Researcher: What is the target?

Modeller: A HAMP domain-containing histidine kinase from a Chitinophagaceae bacterium, possibly just one domain of it. The binder is a nanobody.

Researcher: Here are the sequences, both numbered sequentially, with no antibody scheme.

Target: MSANDSKRLTKKGPEQPATLFSPATLSDANVILRNVIQNLSPEMKSEVVLRCDELVRVQGSAEDIETAFSQLLKLIVNEKPFDKKLFLHITCFHDKKGEIETIASGLQRYIIQFHTNVSLNAKWMQEAEGHINGIAALLLPFGGSFHVNQLKNSGCVFYISLPGK

Starting nanobody: EVQLVESGGGLVQPGGSLRLSCTASGMIGSRYLMGWYRQAPGNQRELAATITSDGRTFYADSVKGRFTISRDKNTVYLQMNSLKPEDTAVYYCHLAQVGGYGQIVEYWGQGTQVTVSS

Computed backbone of the complex, before any changes:
């Protein structure tokens, strides 16, 4: 009897989020990222080898997206390899598996990848969890997510997923 | 694991009011959002209103000014005023949180029917 109050809980996989978030605000990720990069100190700019492919317009307020990019870039820069330049290659692609219904919203799932030569160990990953979760939380209201993969040989890739066009 | 217990649906006349509630329990972190999505027959599920754990609110244009979302700890309320027949739908409580290392975990209630009819 008493257990029946919560008897019909459901858990949903990734398929639900693609159509459930409002596409209210689009922001030009190219402009936002350029501004974040321009705000690096001159000393750090001389230590970064940057390549940035064309990005898309993404769902989210410019303020929140800028904060997410800023926090991510700070995380990357703080782990610059000793006595090496930081390599940063930013790419963007359409993720068909996370596709949002185009008829209803006109948006598609895009993955912005930050490819770096930053090397992260398991202890650092544990200590960085709060920062990673903070970035993910900024994106959550806009249907976004954030995660990081350590590459086998060295370096890592940081992923921002957002609806966009 | 999170459990959502929702209540408050029903049948109401146009212009009337209803209040939905949803209480979340279980492993709930510090960074989450809760709210309500709705689905009318033949339509896709759409956002009605959400509120973040730090108090920011988001509303669908179709409900702005008529619906108010609020939160008291892990209970979220949707006050629905000036109801219209087009508000007729199943309303689903929703919680999304950051699980670990950026993972997003979502939970849905069973849904409660709201019917606005003369």
């Amino acid at each position: 009897m008493s257990a029946n109050d919560s008897k019909r809980l459901t858990k949903k996989g990734p398929e639900q989020p693609a159509t459930l978030f409002s596409p209210a605000t689009l922001s030009d990720a190219n402009v936002i990222l350029r501004n974040v990069i321009q705000n690096l100190s001159p000393e750090m700019k001389s230590e970064v080898v940057l390549r940035c492919d064309e990005l898309v317009r993404v769902q989210g307020s410019a303020e929140d997206i800028e904060t997410a990019f800023s926090q991510l870039l700070k995380l990357i820069v703080n782990e610059k390899p000793f006595d090496k330049k930081l390599f940063l290659h930013i790419t963007c692609f359409h993720d068909k598996k996370g596709e949002i219904e185009t008829i209803a919203s006109g948006l598609q799932r895009y993955i912005i990848q930050f490819h770096t030569n930053v090397s992260l160990n398991a202890k650092w990953m544990q200590e960085a969890e709060g920062h990673i979760n903070g970035i993910a939380a900024l994106l959550l209201p806009f249907g976004g997510s954030f995660h990081v993969n350590q590459l086998k040989n060295s370096g890592c890739v940081f992923y921002i997923s957002l609806p966009g066009k | 694991e999170v459990q959502l217990v929702e209540s408050g649906g029903g049948l109401v006349q146009p212009g009337g009011s209803l209040r939905l509630s949803c209480t979340a329990s279980g492993m709930i972190g510090s960074r989450y959002l809760m709210g309500w999505y709705r689905q009318a027959p033949g339509n896709q599920r759409e956002l009605a209103a959400t509120i973040t754990s730090d108090g920011r609110t988001f509303y669908a244009d179709s409900v702005k000014g008529r619906f108010t979302i609020s939160r008291d700890k892990n209970t979220v309320y949707l006050q629905m005023n000036s109801l219209k027949p087009e508000d007729t739908a199943v309303y689903y409580c929703h919680l999304a949180q950051v699980g670990g290392y950026g993972q997003i975990v979502e939970y849905w209630g069973q849904g409660t029917q709201v019917t606005v009819s003369s």

Where is the site?

Modeller: It covers a helical stretch of the target from M125 to L140, the following loop and strand through F146, and nearby residues including L20 and D64. All structures and outcomes here are computational predictions about that interface, not measurements.

Researcher: With A to V at position 96 and I to Y at 104, both in CDR3, would the binder hold the target more firmly?

Modeller: No, less firmly, the predictions say. Both positions still touch target L140, and the tyrosine adds hydrogen bonds to the backbone of target A136 and G144. The pose shifts, so the extra bulk may cost more than those bonds return.

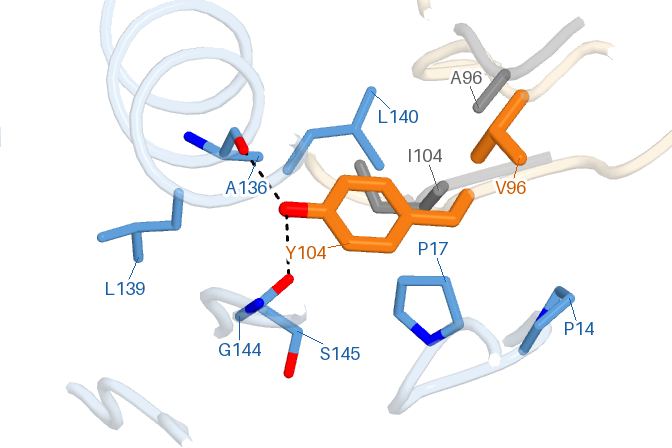
I to Y at 104 and A to V at 96 near target A136, L140 and G144, with old side chains gray, new ones orange and target residues blue. Throughout, dashed lines are the polar contacts of just the one model drawn; the description keeps to bonds found in a majority of the models.

Researcher: Is the variant with L to I at 33, in CDR1, and Y to S at 101, in CDR3, going to bind worse?

Modeller: Yes, predicted binding is far worse, with no reliable pose. In the parent sequence, L33 rests on target L140 and P141, and Y101 on target M125 and E129. Serine cannot cover what a ring does, though isoleucine's different branching may also matter.

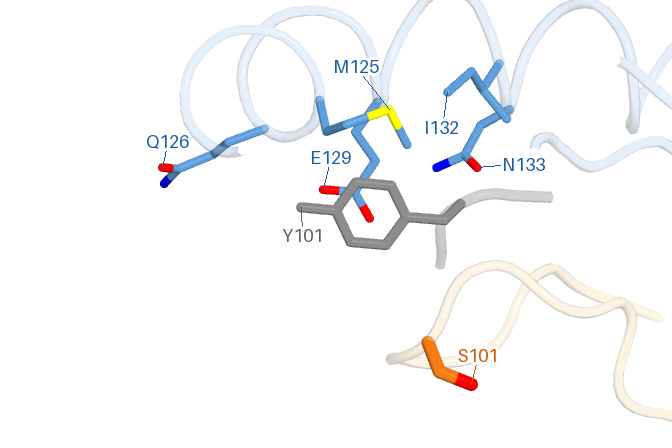
Y to S at 101, overlaid on the parent's pose near target M125 and E129.

Researcher: Do G to R at 100 and G to F at 102 raise, lower or preserve binding?

Modeller: They lower predicted binding sharply, leaving the placement uncertain. Binder G100 only grazes the target, while G102 hydrogen-bonds through its backbone to target N133. Glycine permits tight turns and close approach, which large side chains could prevent.

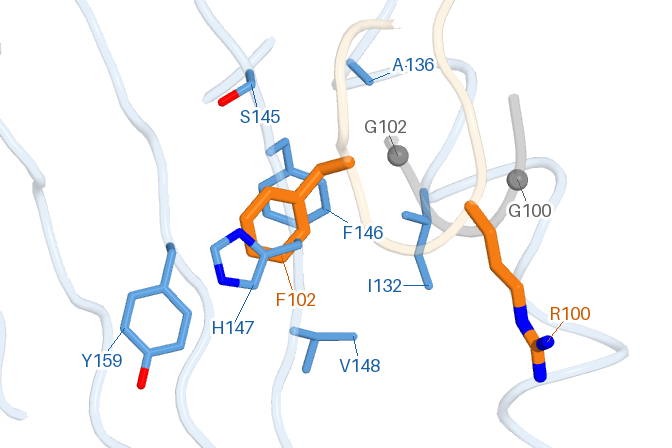
G to F at 102 and G to R at 100, overlaid on the parent's pose near target I132, A136 and F146.

Researcher: Would Y to H at 101 with Y to P at 107 give a firmer hold?

Modeller: No, a far weaker one is predicted, without a dependable pose. Histidine offers target M125 a smaller, more polar ring. Binder Y107 hardly reaches the target, but proline could distort the base of CDR3.

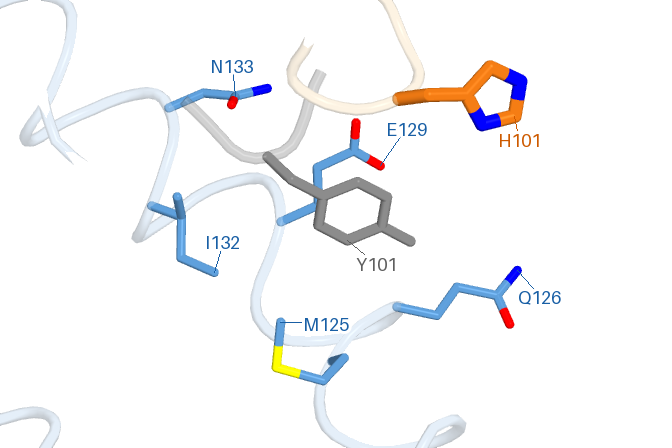
Y to H at 101, overlaid on the parent's pose near target M125 and E129.

Researcher: Will G to M at 102 with Y to F at 107 bind worse?

Modeller: Yes, far worse in the model, which finds no convincing pose. Position 107 loses only a hydroxyl, so crowding at 102, where the loop meets target N133, is the likelier cause.

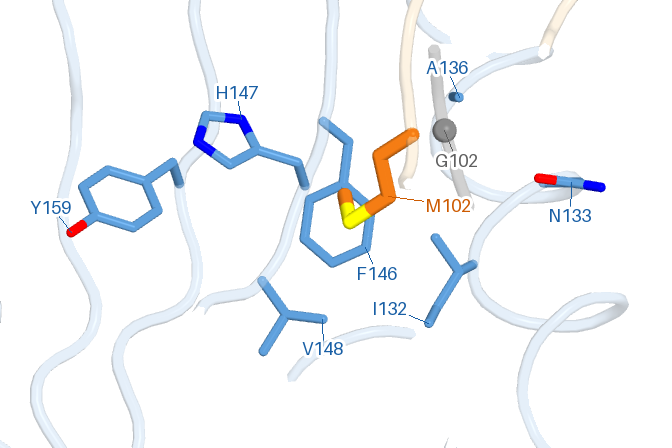
G to M at 102, overlaid on the parent's pose near target I132, N133 and F146.

Researcher: What do A to V at 96 and Y to A at 101 do to binding?

Modeller: They lower it greatly in the prediction, and no pose is trustworthy. An earlier variant with V96 still docked on target L140, so I suspect the loss of the ring against target M125 and E129.

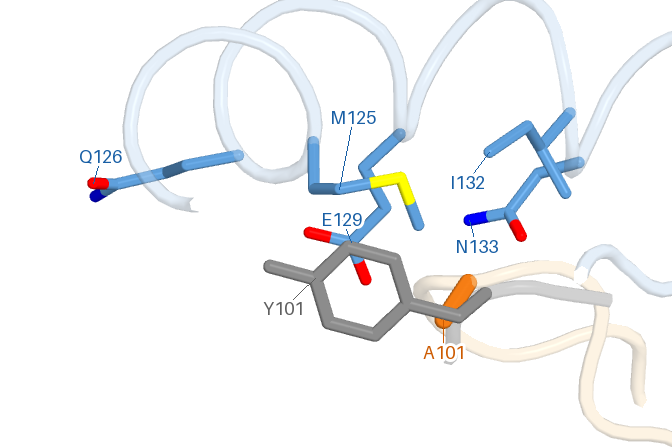
Y to A at 101, overlaid on the parent's pose near target M125 and E129.

Researcher: Would G to S at 29, in CDR1, and G to R at 99, in CDR3, tighten the hold?

Modeller: Yes, a firmer hold is predicted, and this becomes the parent sequence. Neither position touches the target consistently, before or after. The pose shifts and binder Y101 gains a hydrogen bond to the backbone of target M125, so the benefit may come indirectly from loop shape.

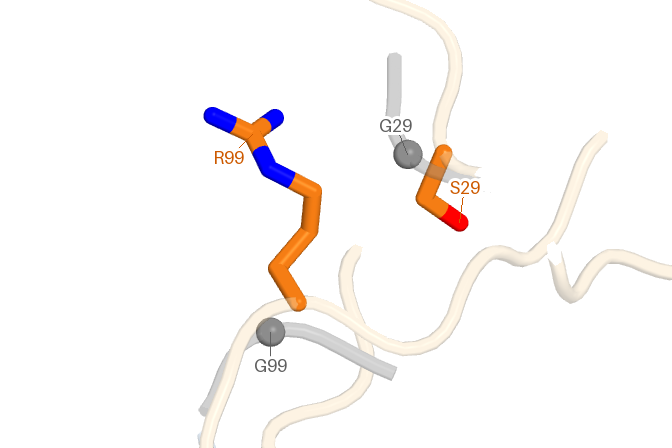
G to R at 99 and G to S at 29, with no target residue close enough to draw.

Researcher: Is F to L at 58, in CDR2, with I to L at 104 going to bind worse?

Modeller: Yes, the prediction is far worse, and the docking is unreliable. Binder F58 lies against target P141 and F142, and I104 against target L140 and S145. Leucine keeps both nonpolar, suggesting that shape matters at one or both.

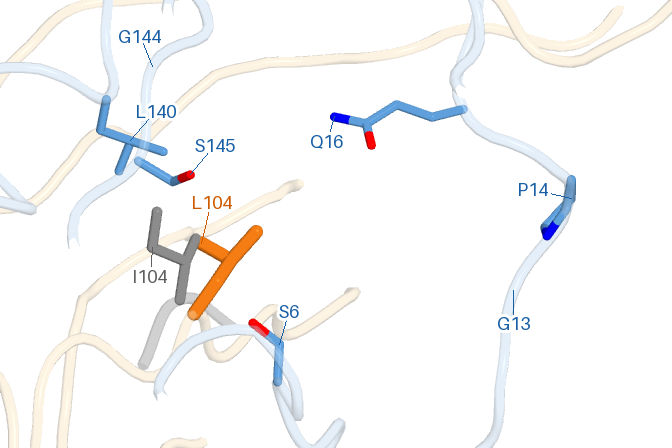
I to L at 104, near target L140, G144 and S145.

Researcher: Do R to N at 31, in CDR1, and Y to F at 101 raise, lower or preserve binding?

Modeller: They preserve predicted binding, so the parent stays. Binder R31 touches target N133, G134 and A137, whereas asparagine reaches only A137. Phenylalanine loses the hydrogen bond to target M125 but keeps the packing, so the ring seems more important than its hydroxyl.

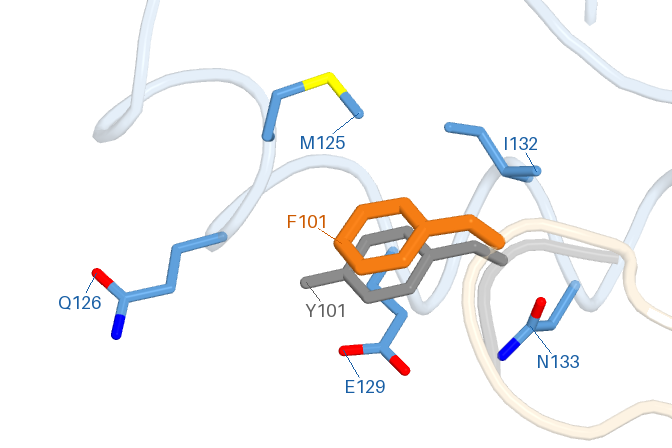
Y to F at 101, near target M125, E129 and N133.

Researcher: With R to L at 31 and D to S at 54, in CDR2, would it hold more firmly?

Modeller: Yes, more firmly in the model, and both changes enter the parent sequence. Leucine sits against target N133 and A137, plausibly suiting that uncharged patch better than arginine. Position 54 has no lasting contact either way, but its contribution cannot be separated.

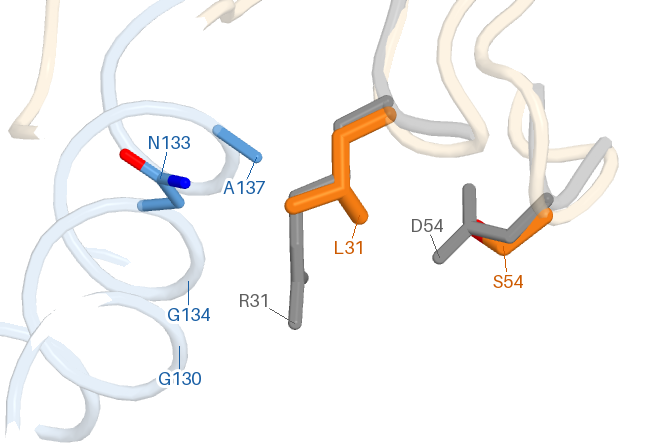
R to L at 31 and D to S at 54, with target N133, G134 and A137.

Researcher: Will Y to W at 32, in CDR1, with Y to F at 101 bind worse?

Modeller: No, about equally by prediction, and neither is kept. Either residue at 32 only brushes target L140, so the larger ring adds little. Binder F101 retains the packing on target M125 and E129.

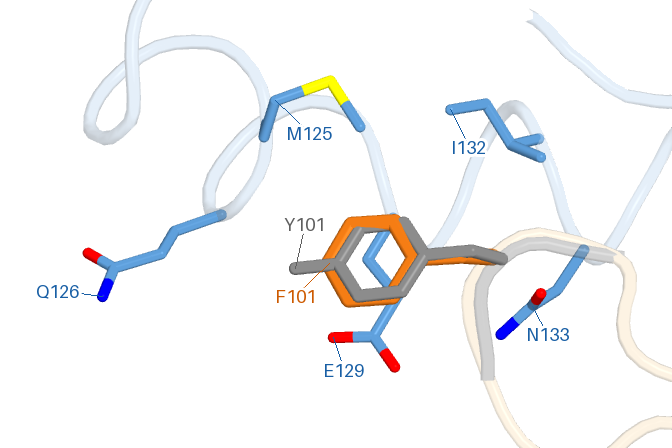
Y to F at 101, beside target M125 and E129.

Researcher: How do F to I at 58 and I to V at 104 affect binding?

Modeller: They lower predicted binding. Binder position 58 keeps target P141 but loses F142, while 104 keeps target L140 but loses S145. Both smaller side chains appear to underfill their places.

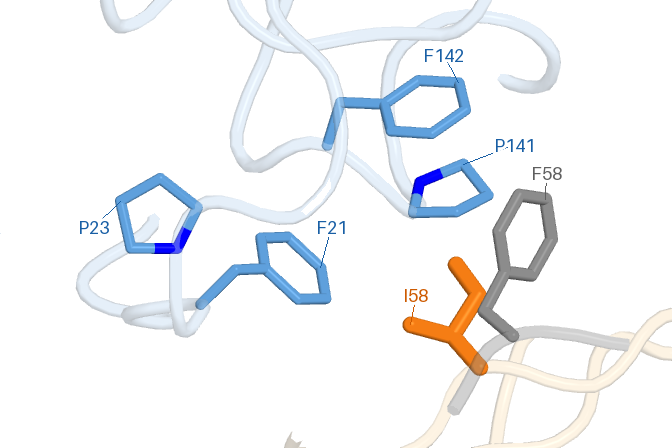
F to I at 58, near target F21, P141 and F142.

Researcher: Would Y to F at 101 with Q to S at 103 hold more firmly?

Modeller: No, about as firmly as before in the model, so the parent stands. The binder's ring at 101 keeps its packing, and 103 has no stable contact with either side chain. Binder V98 replaces A96 against target L140.

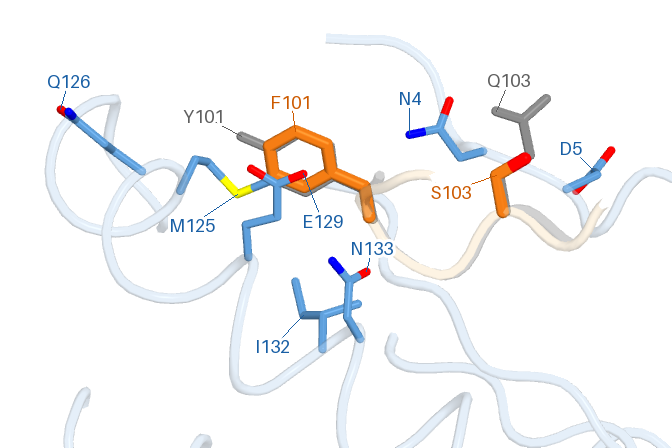
Y to F at 101 and Q to S at 103, with target D5, M125 and E129.

Researcher: Is V to Q at 98 with I to F at 104 going to bind worse?

Modeller: Yes, far worse, as computed. Binder V98 nestles against target N133, A136 and A137, but the longer, polar glutamine moves to target S145 and F146. Binder F104 still touches target L140, yet the shifted pose costs F58 its contact with target F142 and brings binder E106 near the like-charged target E101.

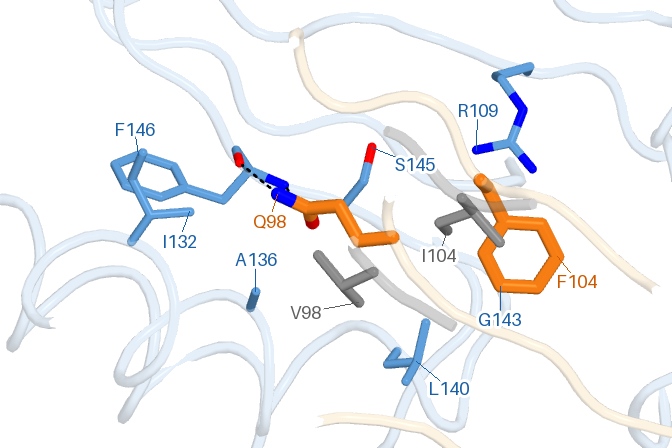
I to F at 104 and V to Q at 98 near target L140, S145 and F146, with the old binder overlaid on the new pose.

Researcher: Do Y to F at 101 and G to K at 102 raise, lower or preserve binding?

Modeller: They lower it steeply in the prediction. The lysine forms a salt bridge with target D95, but the backbone bond to target N133 disappears and the binder's ring moves to target H147 and Y159. Since other variants tolerate F101, losing the glycine is the likelier problem.

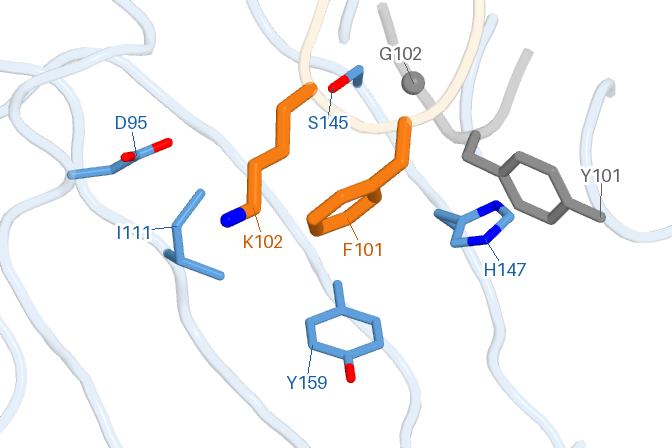
Y to F at 101 and G to K at 102 near target D95, H147 and Y159, with the old binder overlaid on the new pose.

Researcher: Would Y to F at 101 with E to Q at 106, in CDR3, give a firmer hold?

Modeller: No, the predicted hold is similar, and the parent stays. Binder E106 has no regular partner, whereas glutamine hydrogen-bonds to target E15 and the backbone of Q16 and A18. These contacts bring no net gain alongside F101, which keeps its usual packing.

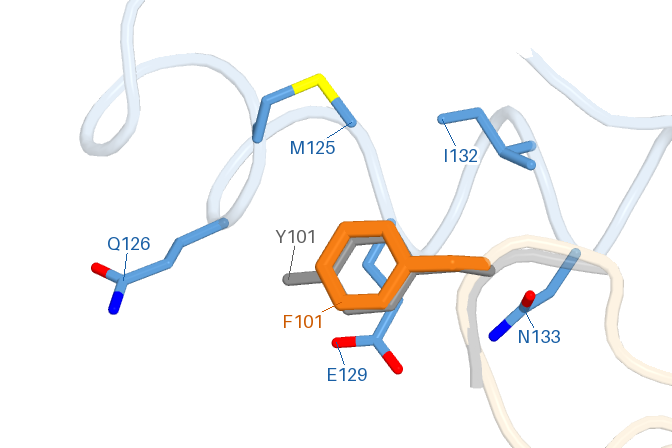
Y to F at 101, near target M125, I132 and N133.

Researcher: Will L to F at 33 with G to E at 100 bind worse?

Modeller: Yes, predicted binding is far worse. Binder F33 still contacts target L140 and P141, but its bulk may displace the loops. The new glutamate meets target E129, where like charges could repel, and binder Y101 loses its hydrogen bond to target M125.

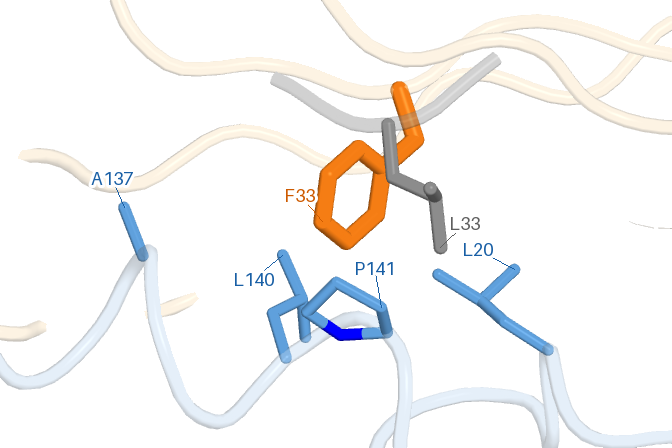
L to F at 33, near target L20, L140 and P141.

Researcher: What do F to Y at 58 and E to Q at 106 do to binding?

Modeller: They preserve it in the model, and neither is carried forward. Binder Y58 keeps the aromatic packing on target P141 and F142. This time Q106 only skims target P17, so its earlier hydrogen bonds look unreliable.

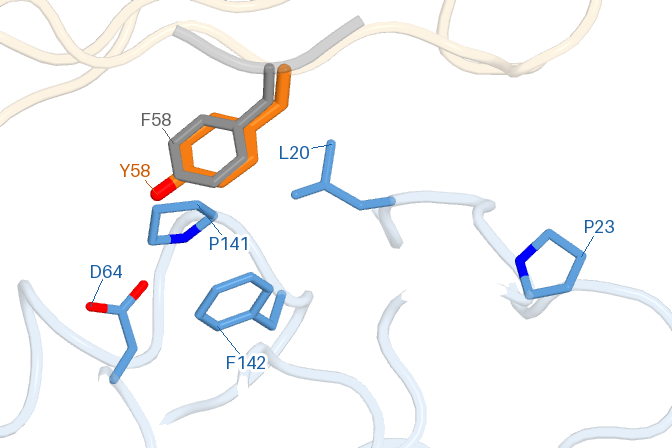
F to Y at 58, near target P23, P141 and F142.

Researcher: Which design is best overall?

Modeller: The one with G to S at 29, R to L at 31, D to S at 54 and G to R at 99. Its predicted binding is far better than the starting design's, with a confidently modelled interface.

Its sequence is: EVQLVESGGGLVQPGGSLRLSCTASGMISSLYLMGWYRQAPGNQRELAATITSSGRTFYADSVKGRFTISRDKNTVYLQMNSLKPEDTAVYYCHLAQVRGYGQIVEYWGQGTQVTVSS

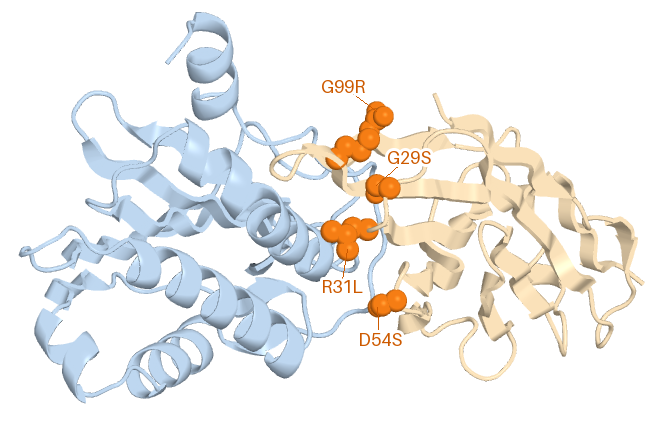
The whole final complex, with the target pale blue, the binder pale orange and side chains that differ from the start as orange spheres.

Researcher: So what does this target want from a binder?

Modeller: The predictions favor closely fitted nonpolar side chains: binder L33, A96 and I104 around target L140, and L31 and V98 against target N133 and A137. They favor phenylalanine or tyrosine at binder 58, over target P141 and F142, and at 101, over target M125 and E129. Glycine at binder 102 appears to let the backbone reach target N133. At the edges, binder R56 pairs with target D64, and framework Y37 and L47 touch target L20 and S22, though none of these was varied.

The predictions argue against shrinking either ring, replacing the binder's glycines at 100 and 102, or reshaping 33, 98 and 104, with the caution that every change came paired with another. Extra hydrogen bonds or salt bridges do not appear worth disturbing that fit.